# Fitting a two-helix binding face to a GTP pyrophosphokinase

A methionine, with an arginine next to it on the same helix, sat at the heart of this site on a GTP pyrophosphokinase from Bacteroidota. Across it lay the first and third helices of a 66-residue minibinder. Every structure and outcome here was predicted, and none was measured.

The target sequence: MTEKEPVKMDYKRLFNEAREFAVKAHGDQKYGVSPYEIHLGNVISVLMRFNVELGNPYHLNLLIAAWLHDVLEDTAVTKAELEEKFGAVVTAIVYTLSDDQGASRAERKVNFYKKIAKNEDAIIVKLADRISNVEFSIIHGNERKFEIYKVEQLKLEEVLIPVLKSPLGLELLTYLRKLLK

The starting binder: PSPEAMALHRKMRQIFVRILVQGFDEDDARELRGVIEKLKKDEDEDVRALARIIERALDELEAFNQ

Predicted starting complex, target first:
């Protein structure tokens, strides 16, 4: 038995644990000239700007997954460790976001989009991640990266538009299109 | 948007991300609210709407950490 008031405390603990876990796992990794946790914070910020709420249990997995979205790809963290600490739902989202399959870069990118197309939460986190990357490139005047994102948008939309159903995902995609014009 | 509005918007986002990454801090929150109040008076409706969204998120973070 638990009192209903402690539900907020559980959200706070899990949100903070995910942040601390990701910051520790990424260590001295950089995003451009910034500490990597700044990039992670930017992804969280995008989600919150689109009404993903800290106190909403259905949104908590999105926020936790956003903190953790690169730990399997970029660090020594294992899937088993992640599942033990954050559960199967969060781990499925992060795992979906973390690998590219295929013999070539082009093949891996297409397979990645097809994989995330099967998980709406992974789509949402990926769109927030891309938005943060595009915004960073605009703020810092990185025209080369901006053009890369613009070209990549064509395939991303081809795969995701047919399957994207959530209002949140559609709002994120609409905003991303506006950024890349 | 005006250069002043662009600078305030960038400042709003920077402080908000600092709070998210480093945890809630009353001085940071006060600074962010000051910027939010200026942006809530901006000529551009999109700028005002974003300021209100960030204000709600800050309110939630403040409550979340009490």

That methionine was the target's M48, and its neighbour was R49. Each variant made one replacement in the working design, meaning the best binder so far, and was compared with it.

## The centre of the site

We begin on the binder's first helix with L20→E, whose predicted effect was strongly negative. Leucine had rested against target I44, S45 and M48, whereas with glutamate the binder could not be placed reliably. Burying a charge against this largely nonpolar patch was probably too costly.

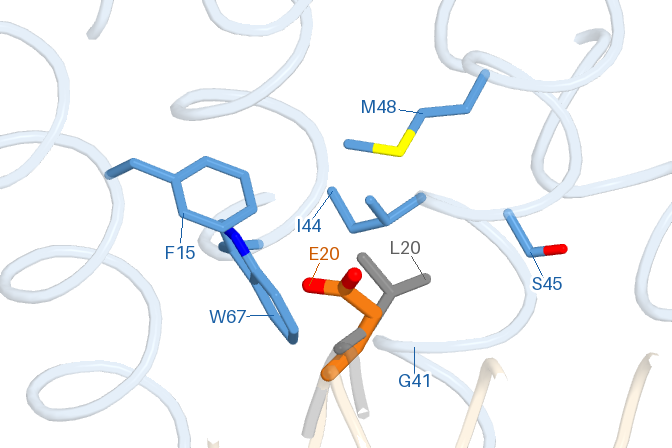
L20→E overlaid on the earlier pose, with the old side chain gray, the new one orange and target residues, including I44, S45 and M48, blue. The close-ups each come from a single predicted structure, whose polar contacts are dashed; the text goes by what most predictions agree on, which may be fewer bonds.

## The loop around target L54

On the binder's third helix, L61→I ranked far lower. The leucine had touched target L54, and the isoleucine variant had no dependable bound arrangement. These side chains are isomers, which suggested that shape mattered: isoleucine branches right beside the backbone.

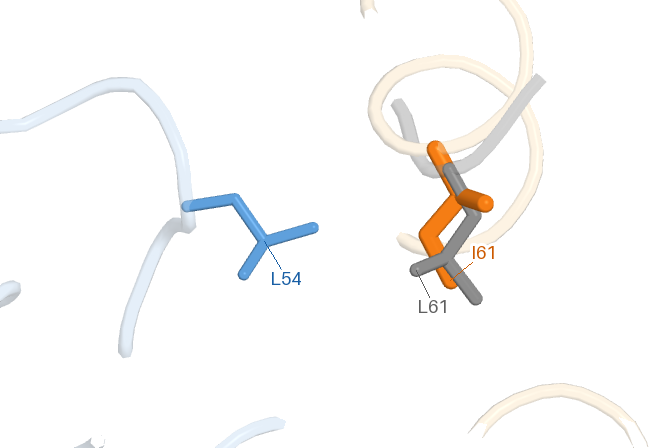
L61→I beside target L54.

At the same position, L61→V was predicted to impair binding. Valine met target M48 instead of L54, while binder R10 picked up target I139. Valine shares isoleucine's early branch, so both may have fitted this helical position less comfortably than leucine.

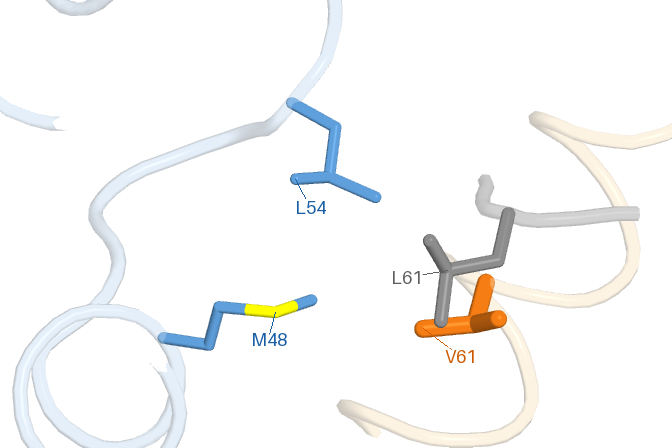
L61→V with target M48 and L54.

One residue earlier, E60→T was expected to hurt. Glutamate had lain against target E53 and L54 and hydrogen-bonded to the backbone of L54 and G55. Threonine, presumably too short to reach that loop, made no lasting contact. Binder L50 and L61 also lost their contacts, although binder R13 and N65 gained ones with target I139 and K12, respectively.

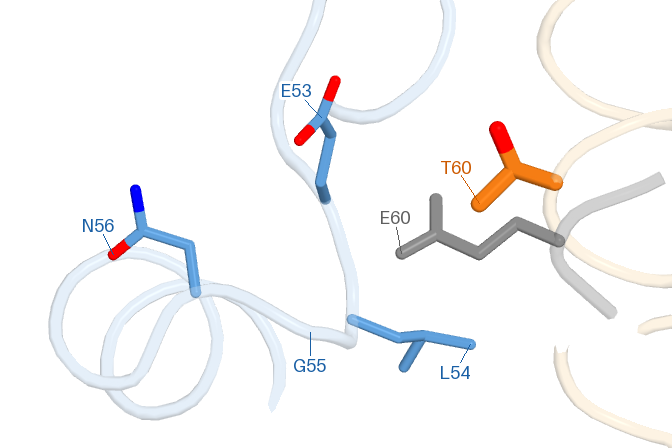
E60→T near target E53, L54 and G55.

## Along the target's central helix

Back on the first helix, V17→A left the ranking essentially unchanged. Alanine covered target G41 and N42 as valine had, so a small side chain seemed sufficient. Other contacts shifted, with binder M6 and R10 reaching target I139 and binder L20 leaving target M48. The working design kept valine.

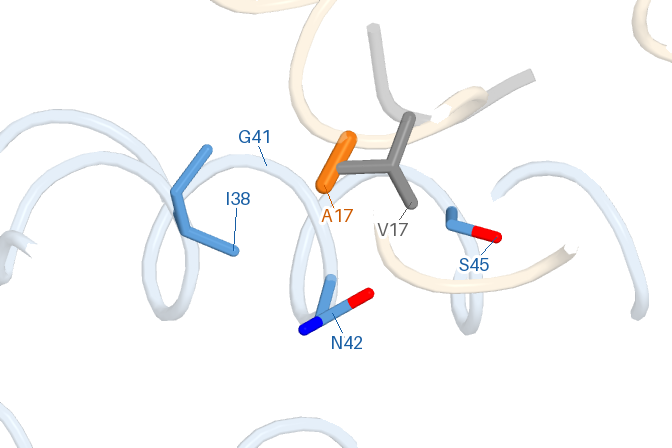
V17→A facing target G41 and N42.

With L50→F, on the third helix, the variant was expected to be a much stronger binder. Both residues leaned on target R49, but a flat aromatic ring can cover more of an arginine and attract its positive charge, a plausible source of the gain. Binder R56 also acquired a hydrogen bond to the backbone of target R49, while binder L20 lost touch with target M48. F50 entered the working design.

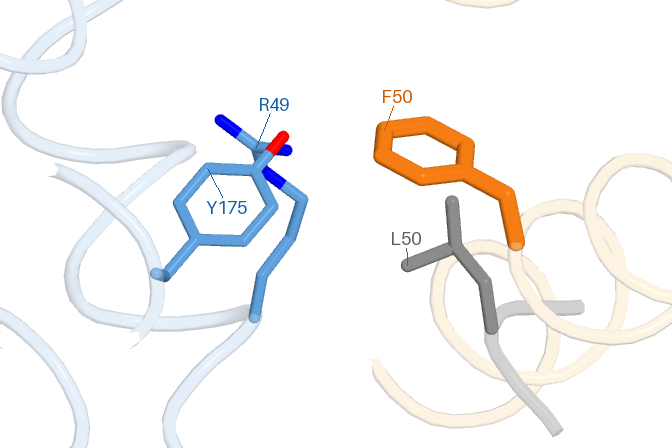
L50→F with target R49 and Y175.

## The end of the binder's first helix

The replacement L20→N was predicted to impair binding severely. Leucine's contacts with target I44 and S45 gave way to an uncertain placement of the binder. Asparagine is neutral and close to leucine in size, so polarity even without charge appeared unwelcome here.

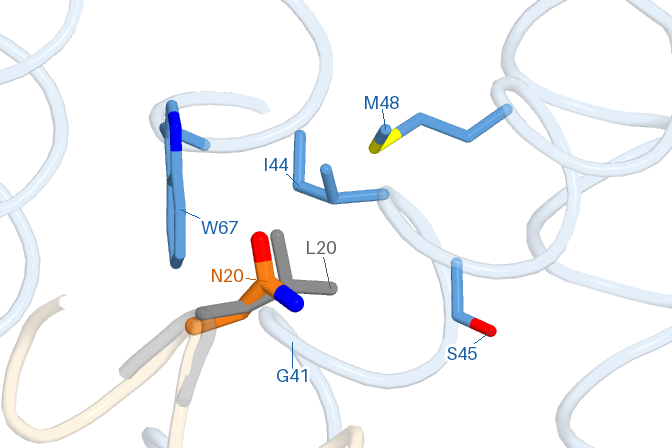
L20→N overlaid on the earlier pose, near target I44, S45 and M48.

Next, L20→R ranked far below the working design. Where leucine had nestled against target I44 and S45, arginine yielded no trustworthy complex. Acidic, neutral polar and basic replacements had now fared alike, pointing to a need for a hydrophobic side chain.

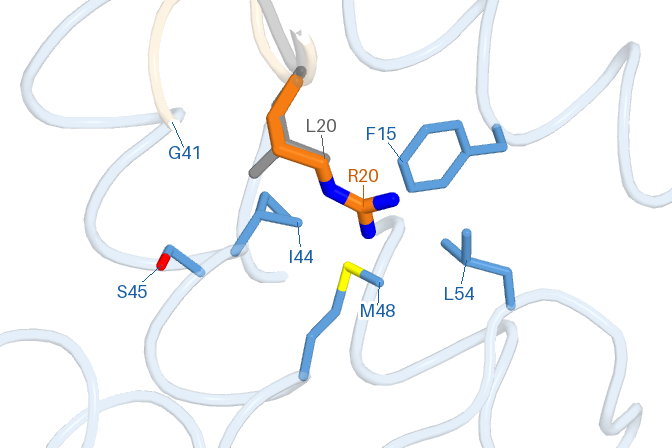
L20→R superimposed on the earlier pose, among target F15, I44, S45 and M48.

Next door, V21→S had a large negative predicted effect. Valine had sat against target E37. Serine lost that contact and showed only a backbone hydrogen bond to target R19. Valine's nonpolar bulk probably supplied something that a small hydroxyl side chain could not.

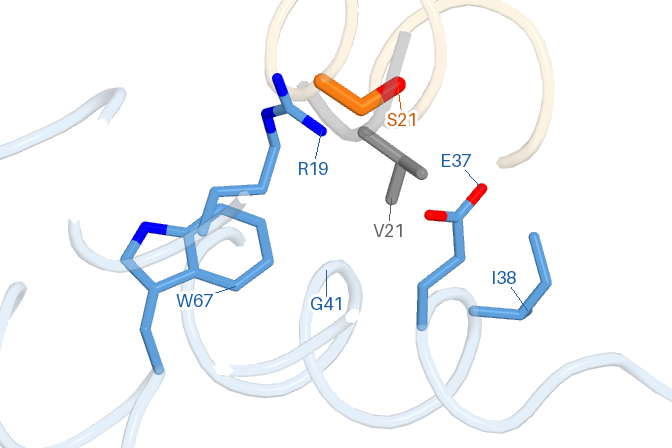
V21→S with target R19, E37 and I38.

## Around target R49 and I139

In the third helix, A57→L was predicted to improve binding. Alanine had reached only target M48, while leucine spanned M48 and R49, and binder I54 gave up its own contact with R49. The longer reach may have helped in this setting, though the contacts were partly just redistributed. L57 was carried forward.

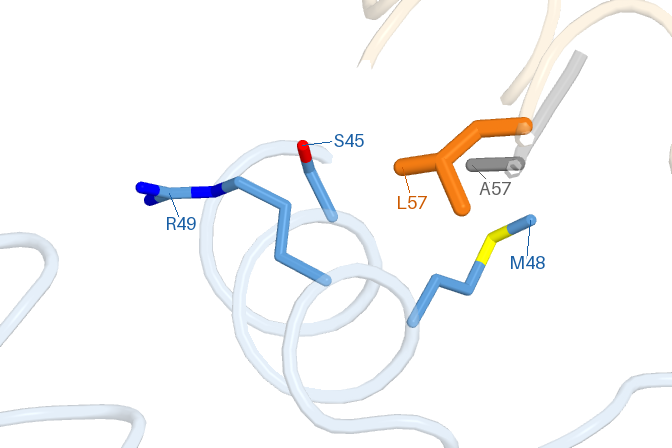
A57→L opposite target S45, M48 and R49.

On the first helix, R10→L ranked higher and joined the working design. Arginine and leucine both touched target I139, so the partner stayed the same. A likely explanation was that leucine offered this isoleucine a nonpolar surface without bringing a charge along.

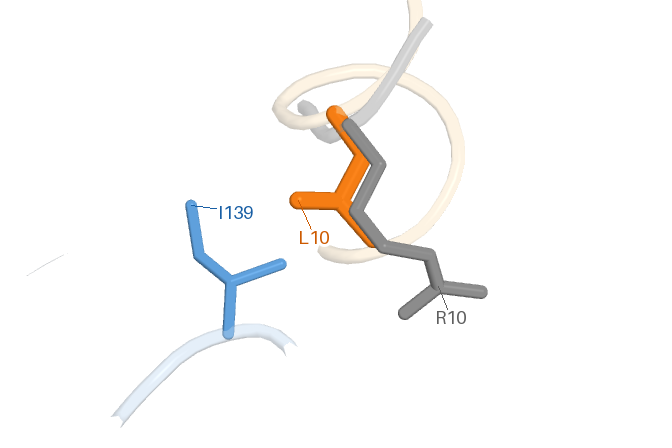
R10→L beside target I139.

The predicted effect of I53→T was roughly neutral. Isoleucine had pressed against target R49, which threonine merely grazed, and binder L61 regained target L54. With binder F50 and L57 already on that arginine, this contact may have been dispensable. Isoleucine stayed.

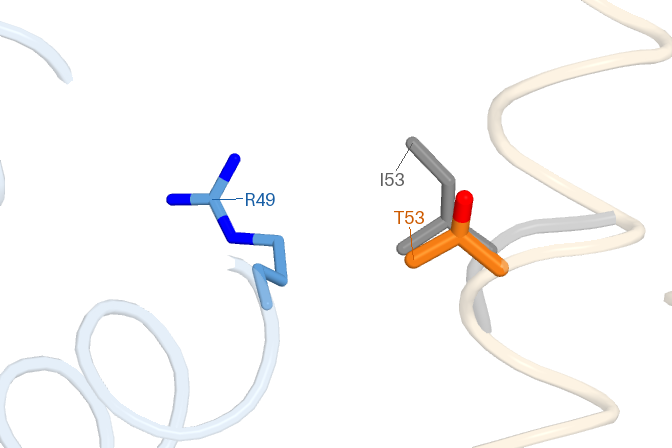
I53→T beside target R49.

## Between the rim and the centre

The Q22→K variant ranked about level with the working design and was not kept. Neither side chain made a persistent contact with the target, which probably explained why the added charge mattered so little.

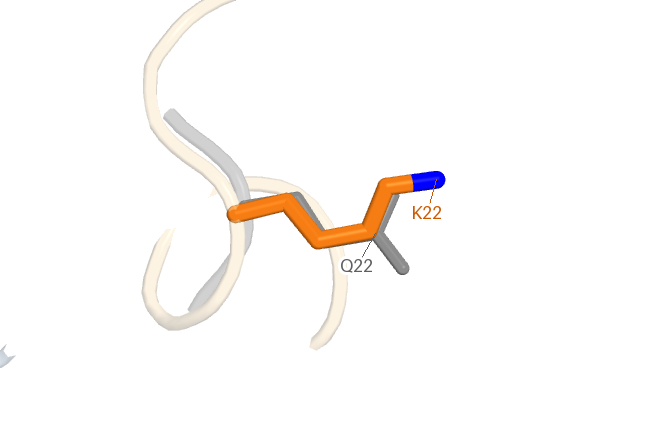
Q22→K, with no target residue near enough to draw.

Returning to the third helix, L57→S was expected neither to help nor to hurt. Serine kept target M48 but lost R49. Meanwhile, binder I54 returned to target R49, binder R56 hydrogen-bonded to that residue's backbone, and binder L61 met target L54. Those neighbours may have compensated, so leucine's earlier advantage over alanine did not establish a need for bulk. The working design retained leucine.

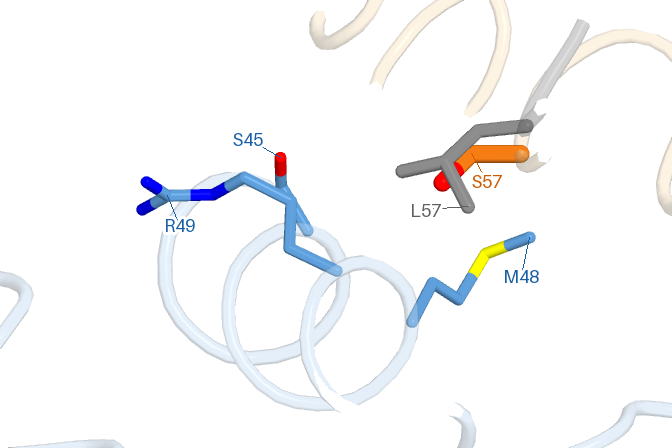
L57→S opposite target S45, M48 and R49.

For V21→R, the expectation was a much weaker binder. Valine had contacted target E37 and made a backbone hydrogen bond to target R19, but the arginine variant could not be positioned with confidence. A nearby glutamate evidently did not guarantee a useful salt bridge. Together with serine, this suggested a preference for a compact, nonpolar residue.

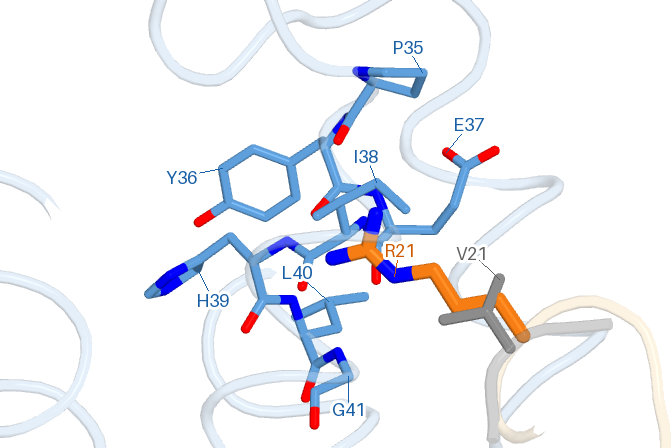
V21→R overlaid on the earlier pose, along target P35 through G41.

## The binder's C-terminal end

At the binder's tip, Q66→S made no appreciable difference to the ranking, and glutamine stayed. It had only brushed target K12, and serine held no regular contact, so there was apparently little to lose. Elsewhere, binder L61 gained target L54 and binder R13 lost target I139.

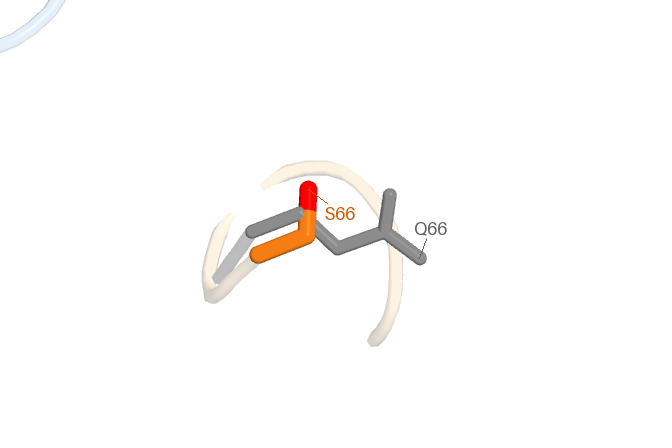
Q66→S, with no target residue within drawing range.

Two residues back, F64→Y was expected to hurt greatly. Phenylalanine had tucked among target Y11, K12, F15 and L54, and with tyrosine no convincing complex emerged. The only addition was a hydroxyl, which may have lacked room or a hydrogen-bonding partner in that mostly nonpolar pocket.

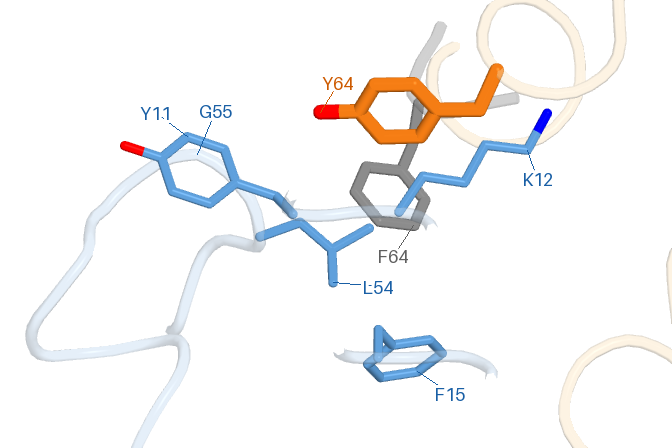
F64→Y among target Y11, K12, F15 and L54.

## The whole interface

The best design overall combined R10→L, L50→F and A57→L. It ranked far higher than the start, and its interface was predicted with confidence.

Its sequence: PSPEAMALHLKMRQIFVRILVQGFDEDDARELRGVIEKLKKDEDEDVRAFARIIERLLDELEAFNQ

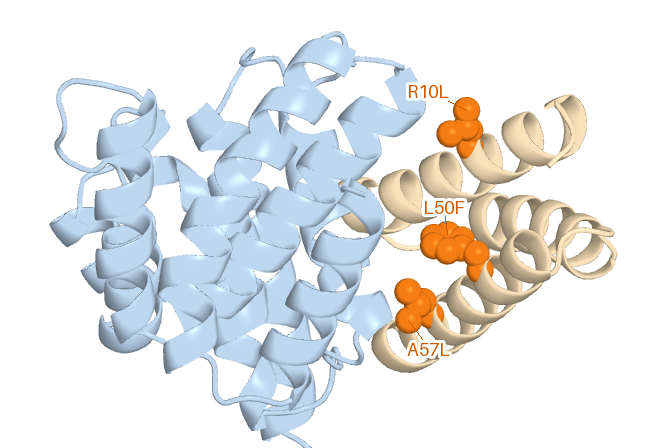
The final complex, with the target pale blue, the binder pale orange and the side chains that differ from the start as orange spheres.

So what did this target want from a binder? The predictions favored hydrophobic anchors of particular shapes: binder L20 against target I44, S45 and M48, binder V21 against target E37, and binder F64 in the pocket by target Y11 and F15. They also favored an aromatic ring at binder position 50 over target R49, leucine at 10 beside target I139, and glutamate at 60 reaching the target's loop backbone. At binder position 57, leucine outranked alanine, although serine later did about as well as leucine.

Binder F16 lay on target S45 and M48, and binder R13 formed a salt bridge with target E135, but neither was varied. Binder positions 17, 22, 53 and 66 each tolerated the one replacement tried. Within the binder, the predictions argued against polar or charged residues at 20 and 21, threonine at 60, branching next to the backbone at 61, and a hydroxyl on the ring at 64.